# Tuning a helical minibinder against a Kitasatospora ACT domain protein

The target was an ACT domain-containing protein from an unclassified Kitasatospora, possibly a single domain of the full protein.

Target sequence: METVVLVFRDSTVTLGRIAELLAPLGAVASEENLVSISTSGSRSYLVSVSDPEAEGLFDEWPTTLCPVSPVAAFSLDYRDPGIVLGIVESLAGRFEVLVDTNYGTVVPGGALVIDMLRGQDSPPTPPVGR

Its site combined strands bearing hydrophobic side chains (V5, L34, Y45, V47) with charged and polar groups, including R43, E55, D77, R79, D100 and N102. The binder, a 66-residue helical miniprotein, faced it with helices 2 and 3.

Starting binder: MSEEEIRRLYEEIVREVEELAEENPRFGRILLRAAEIFAKAGPDPEEAREELEEILRRLERWRAWQ

Predicted structure:
Amino acid sequence: METVVLVFRDSTVTLGRIAELLAPLGAVASEENLVSISTSGSRSYLVSVSDPEAEGLFDEWPTTLCPVSPVAAFSLDYRDPGIVLGIVESLAGRFEVLVDTNYGTVVPGGALVIDMLRGQDSPPTPPVGR
Amino acid sequence: MSEEEIRRLYEEIVREVEELAEENPRFGRILLRAAEIFAKAGPDPEEAREELEEILRRLERWRAWQ
């Protein structure tokens, strides 16, 4: 299982809105703090990040990408990169979303490609800075 | 598969994350939040155990790369 972080520039995005958009992709279950997606026997989970700035979510981000206004942030836990790519493509079709792969890459959701999701064969990339 | 086993797994995750926080605090906090949700309000106990064990495997992989 790996994790990516999804950051929406529209702070009004909720797990409920995400669950509604993702319903065509598979069996979607929604709870207060968790959306689960089951497709072809692979489970993926979306979890809210309630205070992304206080948690240092952007500490490793390039300054030009750091948000200047409130955002809605979620972690997406996945086992199958292809399913994650489908989820992100659906969300990027409706919302302006940035994806942090946790392996040194932050890109717009529309620019996400499968090779960026194969970081399981390498160590997590710590922040590069002093 | 009891609530006690889930609590034990969660506590082990907390301990492992505390040890890793010095190297990558952001990634440690992400994993801890997921563990808290699975331990408290997640799917049924068997799914919660599976997800918590998977979080521990990720922490072990991360530690092994140091």

Nothing was tested at the bench, so all structures and binding effects here are model predictions. Each design was made from, and compared with, the best so far, called the parent. Mutations always refer to the binder.

## 1. R29->K/E51->Q

R29->K/E51->Q was predicted to weaken binding. In the parent, R29 had hydrogen-bonded to the backbone of target E55, while E51 lay against target Y45 and formed a salt bridge with R79. Lysine has a shorter reach and glutamine lacks the charge, but the variant could not be placed reliably, leaving the cause unresolved.

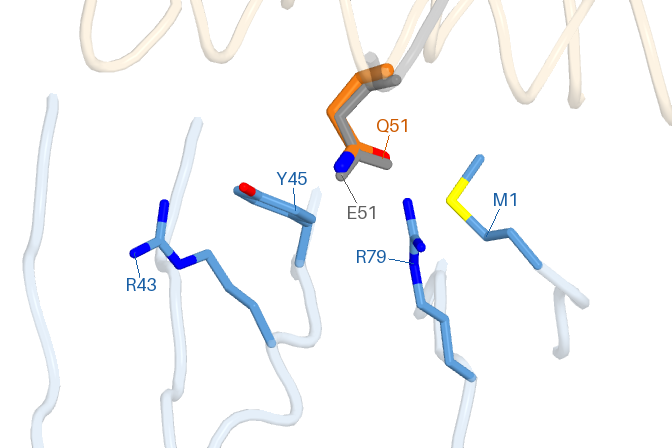
E51->Q near target R43, Y45 and R79, with the old side chain gray, the new one orange and target residues blue. These views use one predicted model apiece and draw its polar contacts as dashes; the text goes by what most predictions agree on, which may be fewer bonds.

## 2. R58->Q

With R58->Q alone, predicted binding was weaker. The helix 3 arginine had rested on target M1 and E2, hydrogen-bonding to the M1 backbone and to T3. A shorter, neutral side chain may have held that end of the target less well, though no dependable pose emerged to show it.

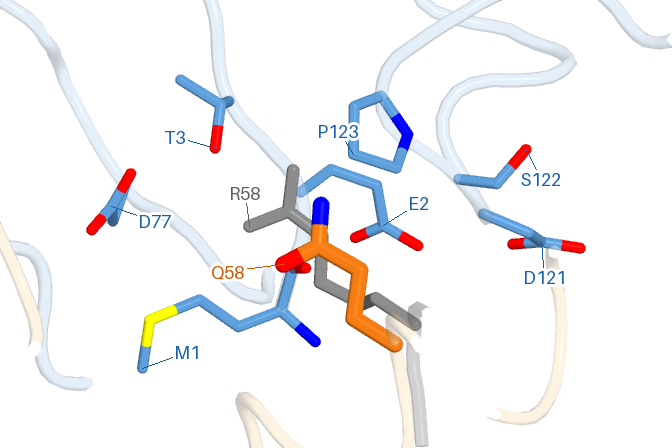
R58->Q near target M1, E2 and T3.

## 3. R29->N/R58->Q

The R29->N/R58->Q design was predicted to bind worse. It replaced the arginines that had touched target E55 and the target's N-terminus, and again its placement was uncertain. Since R58->Q had been harmful alone, this said little about asparagine at 29.

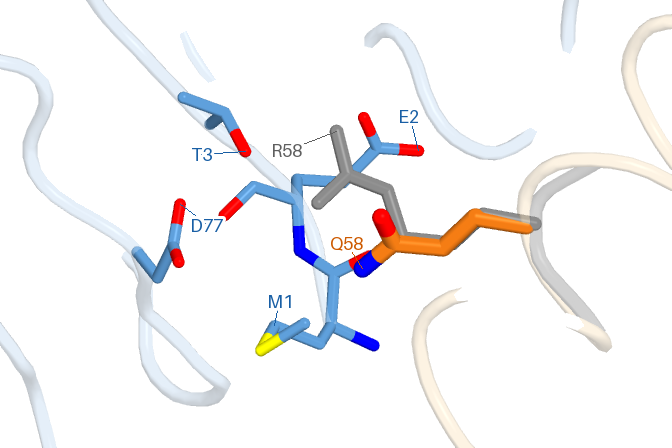
R58->Q, with the variant laid onto the parent's pose, near target M1, E2 and T3.

## 4. R26->K/I37->T

R26->K/I37->T left predicted binding essentially unchanged. Lysine preserved the salt bridge to target D100 but gave up arginine's contacts with L57 and N102, and threonine still touched target V47. Binder R58 and R61 lost some contacts at the target's N-terminus, while binder I55 gained one. Retaining the charge and a β-branched shape may have been enough. The starting design remained the parent.

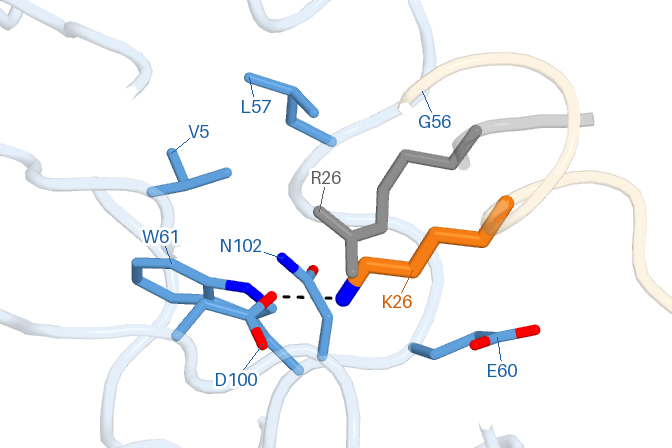
R26->K near target L57, D100 and N102.

## 5. E51->V/R58->Q

Predicted binding was stronger with E51->V/R58->Q, which became the parent. V51 stayed against target Y45, and binder E54 took over the salt bridge to R79. Q58 kept the hydrogen bond to the target's M1 backbone and the contact with E2. Comparison with design 2 credited the valine, which more than offset R58->Q, probably because a nonpolar side chain suits the tyrosine ring better than a carboxylate does.

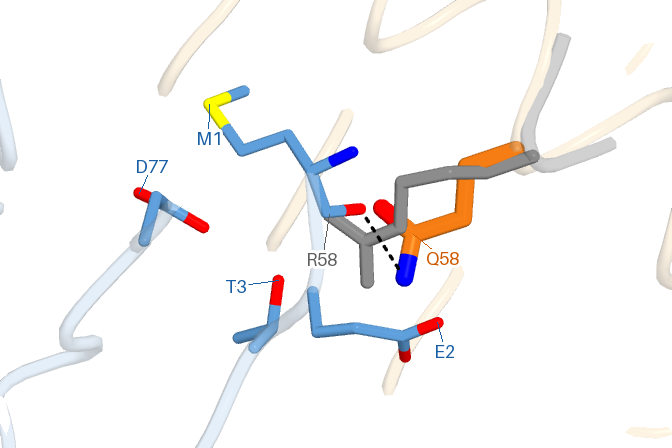
R58->Q near target M1, E2 and T3.

## 6. W62->Y

After W62->Y, predicted binding was about the same. Tryptophan had leaned on target P124, whereas the smaller tyrosine found no lasting partner. Contacts also rearranged along helix 2, so the proline contact was either minor or compensated. W62 was kept.

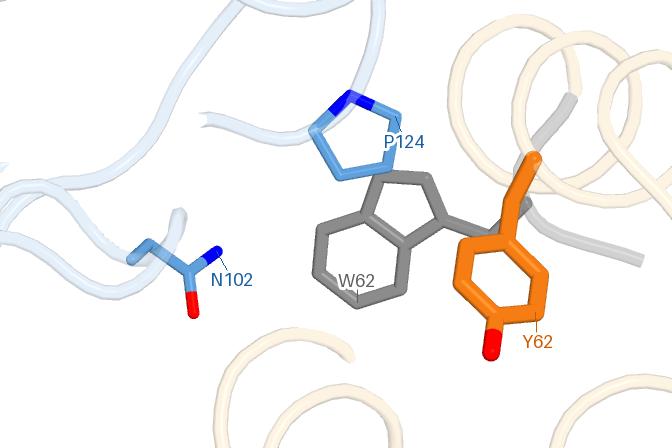
W62->Y near target N102 and P124.

## 7. A34->E

A34->E was predicted to strengthen binding and was carried forward. Alanine had simply touched target V47; glutamate reached far enough to hydrogen-bond to S75. Binder N24, F27 and I30 also picked up contacts, although F27 left target T3 and V5. The new carboxylate sat close to target D77, so the hydrogen bond and the resettled interface presumably outweighed that repulsion.

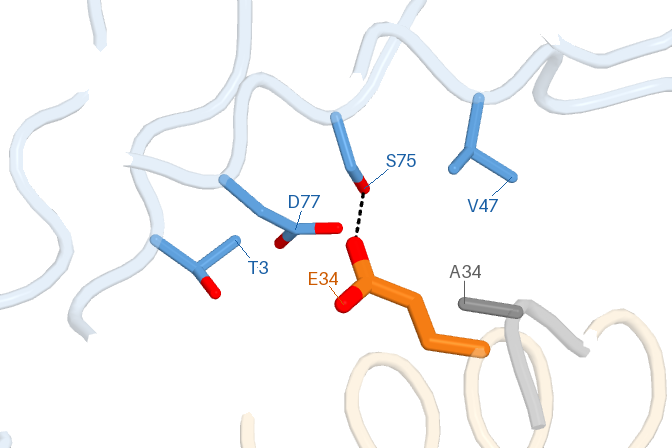
A34->E near target V47, S75 and D77.

## 8. R26->N/R29->A

Predicted binding was reduced by R26->N/R29->A. N26 still hydrogen-bonded to the target backbone, at G56 and L57, but lacked arginine's links to D100 and N102. A29 only grazed target E55, and the binder shifted. Removing long, positive side chains from this acidic region was a plausible cause, though their separate shares were unknown.

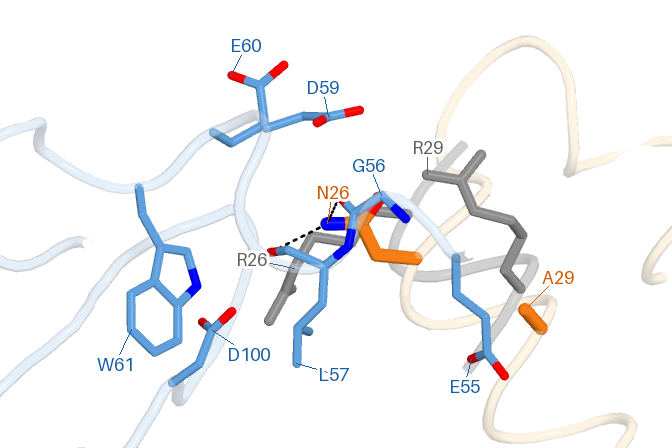
R26->N/R29->A near target E55, G56, L57 and D100.

## 9. R57->E

R57->E made no real difference to predicted binding and was not adopted. Neither side chain at this helix 3 position engaged the target persistently, which probably explains why even a charge reversal was tolerated.

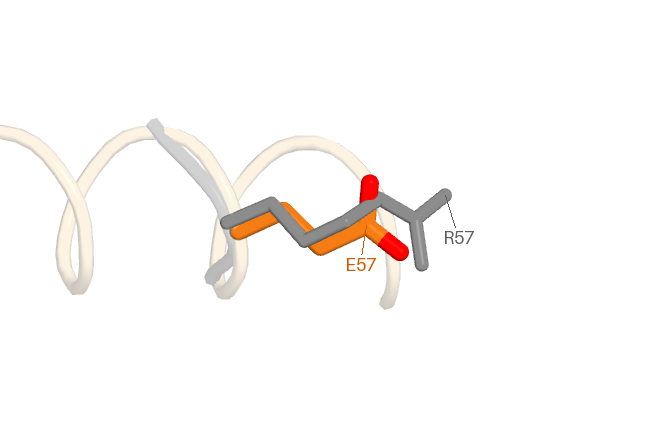
R57->E, with no target residue close enough to be drawn.

## 10. F27->M/E54->D

The F27->M/E54->D design was predicted to bind better and became the parent. Methionine retained the contact with target N102 but not P124, and the shorter aspartate still touched target M1 and paired with R79. Nearby, binder Q58 gained a hydrogen bond to target T3, and binder W62 met Y103. The benefit may have come from these neighbors, and could not be assigned to either mutation.

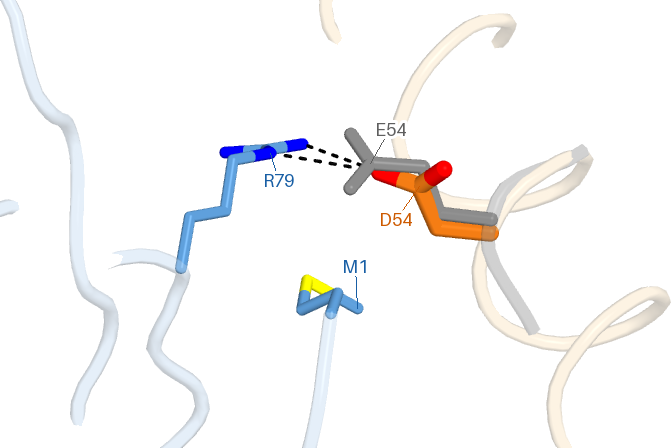
E54->D near target M1 and R79.

## 11. E23->G/W65->R

E23->G/W65->R improved predicted binding, and both mutations were kept. Position 23 had no sustained target contact before or after. At 65, tryptophan had lain on target P123 and P127, while arginine lay against Y103, and binder W62 traded P124 for N102. Arginine pairs well with aromatic rings, so this move may have helped, but an indirect effect of the glycine could not be excluded.

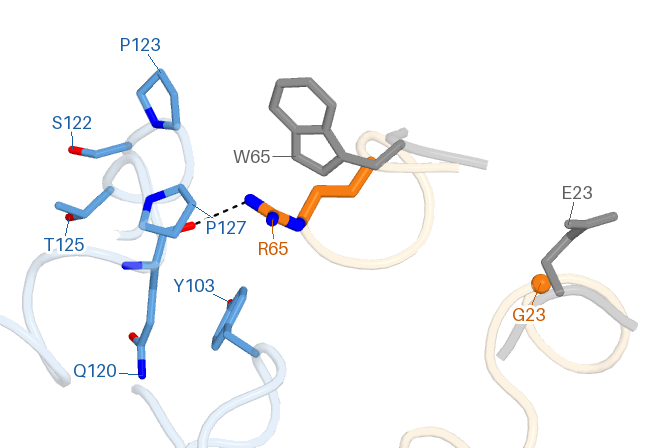
E23->G/W65->R, with target Y103, P123 and P127.

## 12. R33->K/R61->L

Predicted binding was much weaker with R33->K/R61->L. R33 had hydrogen-bonded to target S75 and the S48 backbone, rested on V49 and paired with E55; lysine kept only the salt bridge. Leucine lost R61's interactions with target E2 and the M1 backbone. Either change could have dominated, but at 33 a positive charge evidently did not reproduce the guanidinium group's hydrogen bonding.

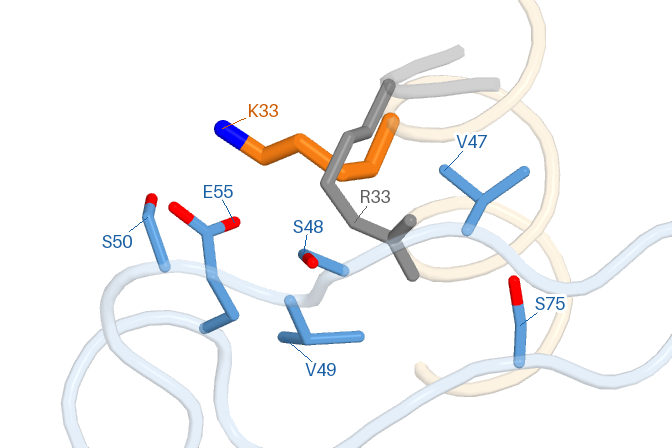
R33->K near target S48, V49, E55 and S75.

## 13. F38->L/A41->T

F38->L/A41->T was predicted to weaken binding sharply. Phenylalanine had spanned target L34, Y45 and V47, whereas leucine reached only L34. Threonine, although larger than alanine, made only marginal contact with target E31. Poorer coverage of the hydrophobic patch seemed the likelier cause, but threonine's lower helix propensity may have contributed.

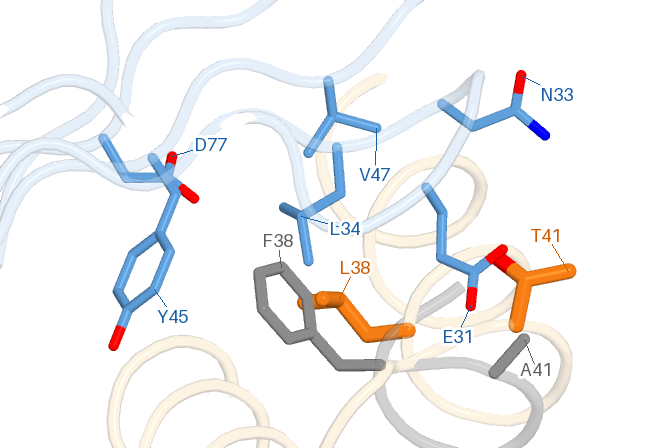
F38->L/A41->T near target E31, L34, Y45 and V47.

## 14. R29->K/R65->Q

The R29->K/R65->Q design was predicted to bind far worse. Lysine still lay on target E55, but its backbone hydrogen bond moved to A54 and the salt bridge R29 had formed with D59 disappeared. Q65 touched target P123 instead of Y103, and binder I37, Q58 and W62 lost contacts too. The disruption involved both helices and could not be traced to one mutation.

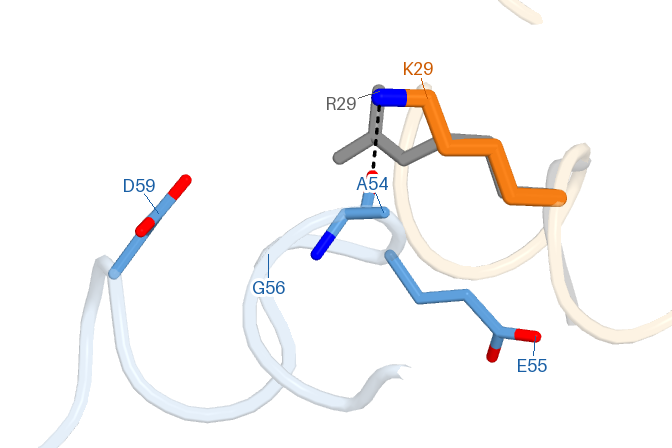
R29->K near target A54, E55 and D59.

## 15. F38->Y/P43->L

With F38->Y/P43->L, predicted binding was stronger, making this the new parent. Tyrosine preserved the ring's coverage of target L34, Y45 and V47 and added a hydrogen bond to D77. In the binder's loop, leucine settled against target L34, which proline had only brushed. Both changes suited a hydrophobic patch with a polar edge, and either or both may have produced the gain.

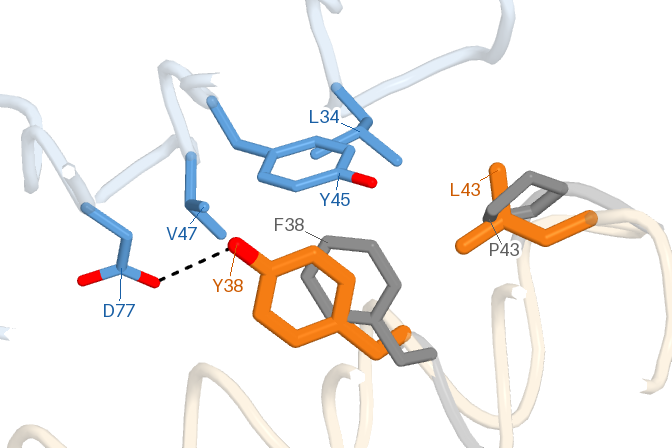
F38->Y/P43->L near target L34, Y45, V47 and D77.

## 16. I55->T

Predicted binding was effectively unchanged by I55->T, so isoleucine stayed. Both side chains merely skimmed target M1, suggesting little hydrophobic contact to lose. New hydrogen bonds from binder Q58 to the target's T3 backbone and from binder R65 to Y103 brought no clear benefit.

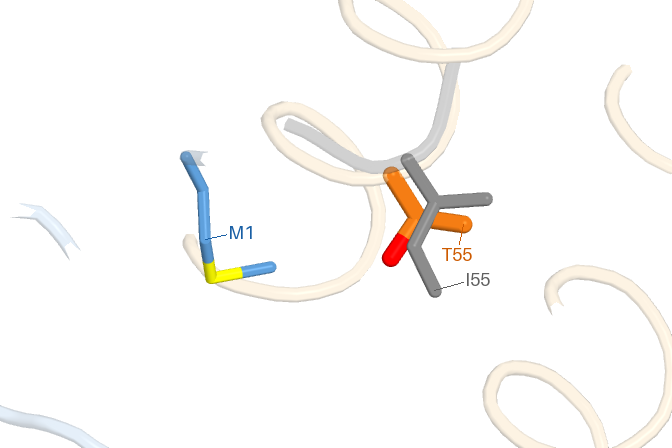
I55->T near target M1.

## 17. A39->L/R57->E

A39->L/R57->E also left predicted binding where it was, and the parent stood. Neither position held on to the target in either form. Consistent with design 9, extra bulk or altered charge away from the interface appeared to matter little.

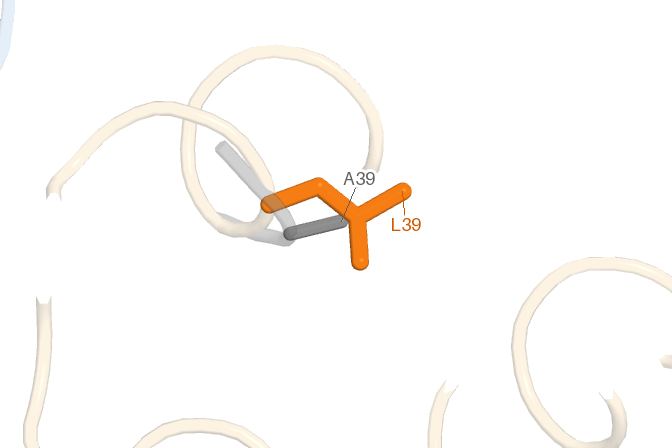
A39->L, with no target residue close enough to be drawn.

## 18. R29->N

R29->N had no appreciable effect on predicted binding and was not carried forward. Asparagine kept the contact with target E55 and the hydrogen bond to its backbone, without the D59 salt bridge. That bridge therefore looked dispensable here. The E55 backbone bond, absent with alanine in design 8 and lysine in design 14, may have mattered more, although both those designs carried another mutation.

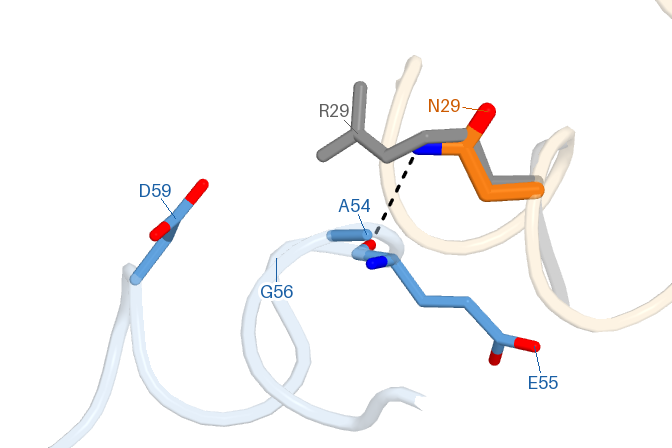
R29->N near target E55 and D59.

## 19. R33->D/W62->M

R33->D/W62->M greatly reduced predicted binding. Aspartate abolished arginine's network with target S48, V49 and S75 and put a negative charge beside E55. Methionine scarcely reached target N102 and left Y103, while binder R26 and R29 also lost polar contacts. Together with design 12, this suggested a need for arginine at 33, though that position was never mutated alone.

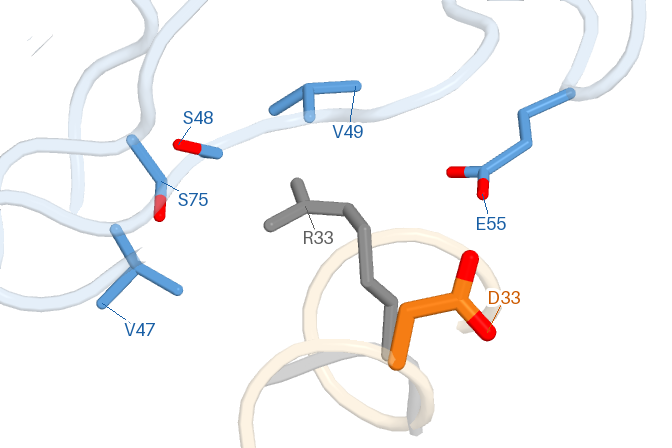
R33->D near target S48, V49, E55 and S75.

## The best design

Design 15 was the best overall and was predicted to bind far better than the start, with a confidently modelled interface. It carried E23->G/F27->M/A34->E/F38->Y/P43->L/E51->V/E54->D/R58->Q/W65->R.

Final binder: MSEEEIRRLYEEIVREVEELAEGNPRMGRILLREAEIYAKAGLDPEEAREVLEDILRQLERWRARQ

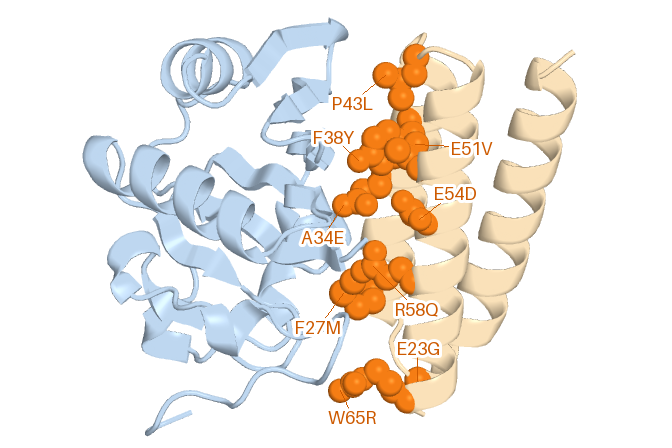
The final complex, with the target pale blue, the binder pale orange and side chains that differ from the start as orange spheres.

## What this target wants

On the target's L34, Y45 and V47 patch, the predictions favored an aromatic ring at binder position 38, best as tyrosine reaching D77, flanked by leucine at 43 and valine at 51. Glutamate at 34, hydrogen-bonded to target S75, was favored over alanine despite the nearby D77.

Along the target's acidic stretch, they favored arginine at 33 for E55, S48 and S75, a positive side chain at 26 for D100, and arginine or asparagine at 29 for the E55 backbone. On helix 3, the best design paired binder E47 and D54 with target R43 and R79, set Q58 and R61 against the target's N-terminus, and placed W62 and R65 on target Y103. Binder positions 39, 55 and 57 tolerated the changes tried.

The predictions argued against glutamine at 58 without valine at 51. The largest predicted losses came with replacing R33, shrinking the ring at 38, or changing R29 and R65 together. All of those arose in double mutants, so they were firmer warnings about the pairs than about any single residue.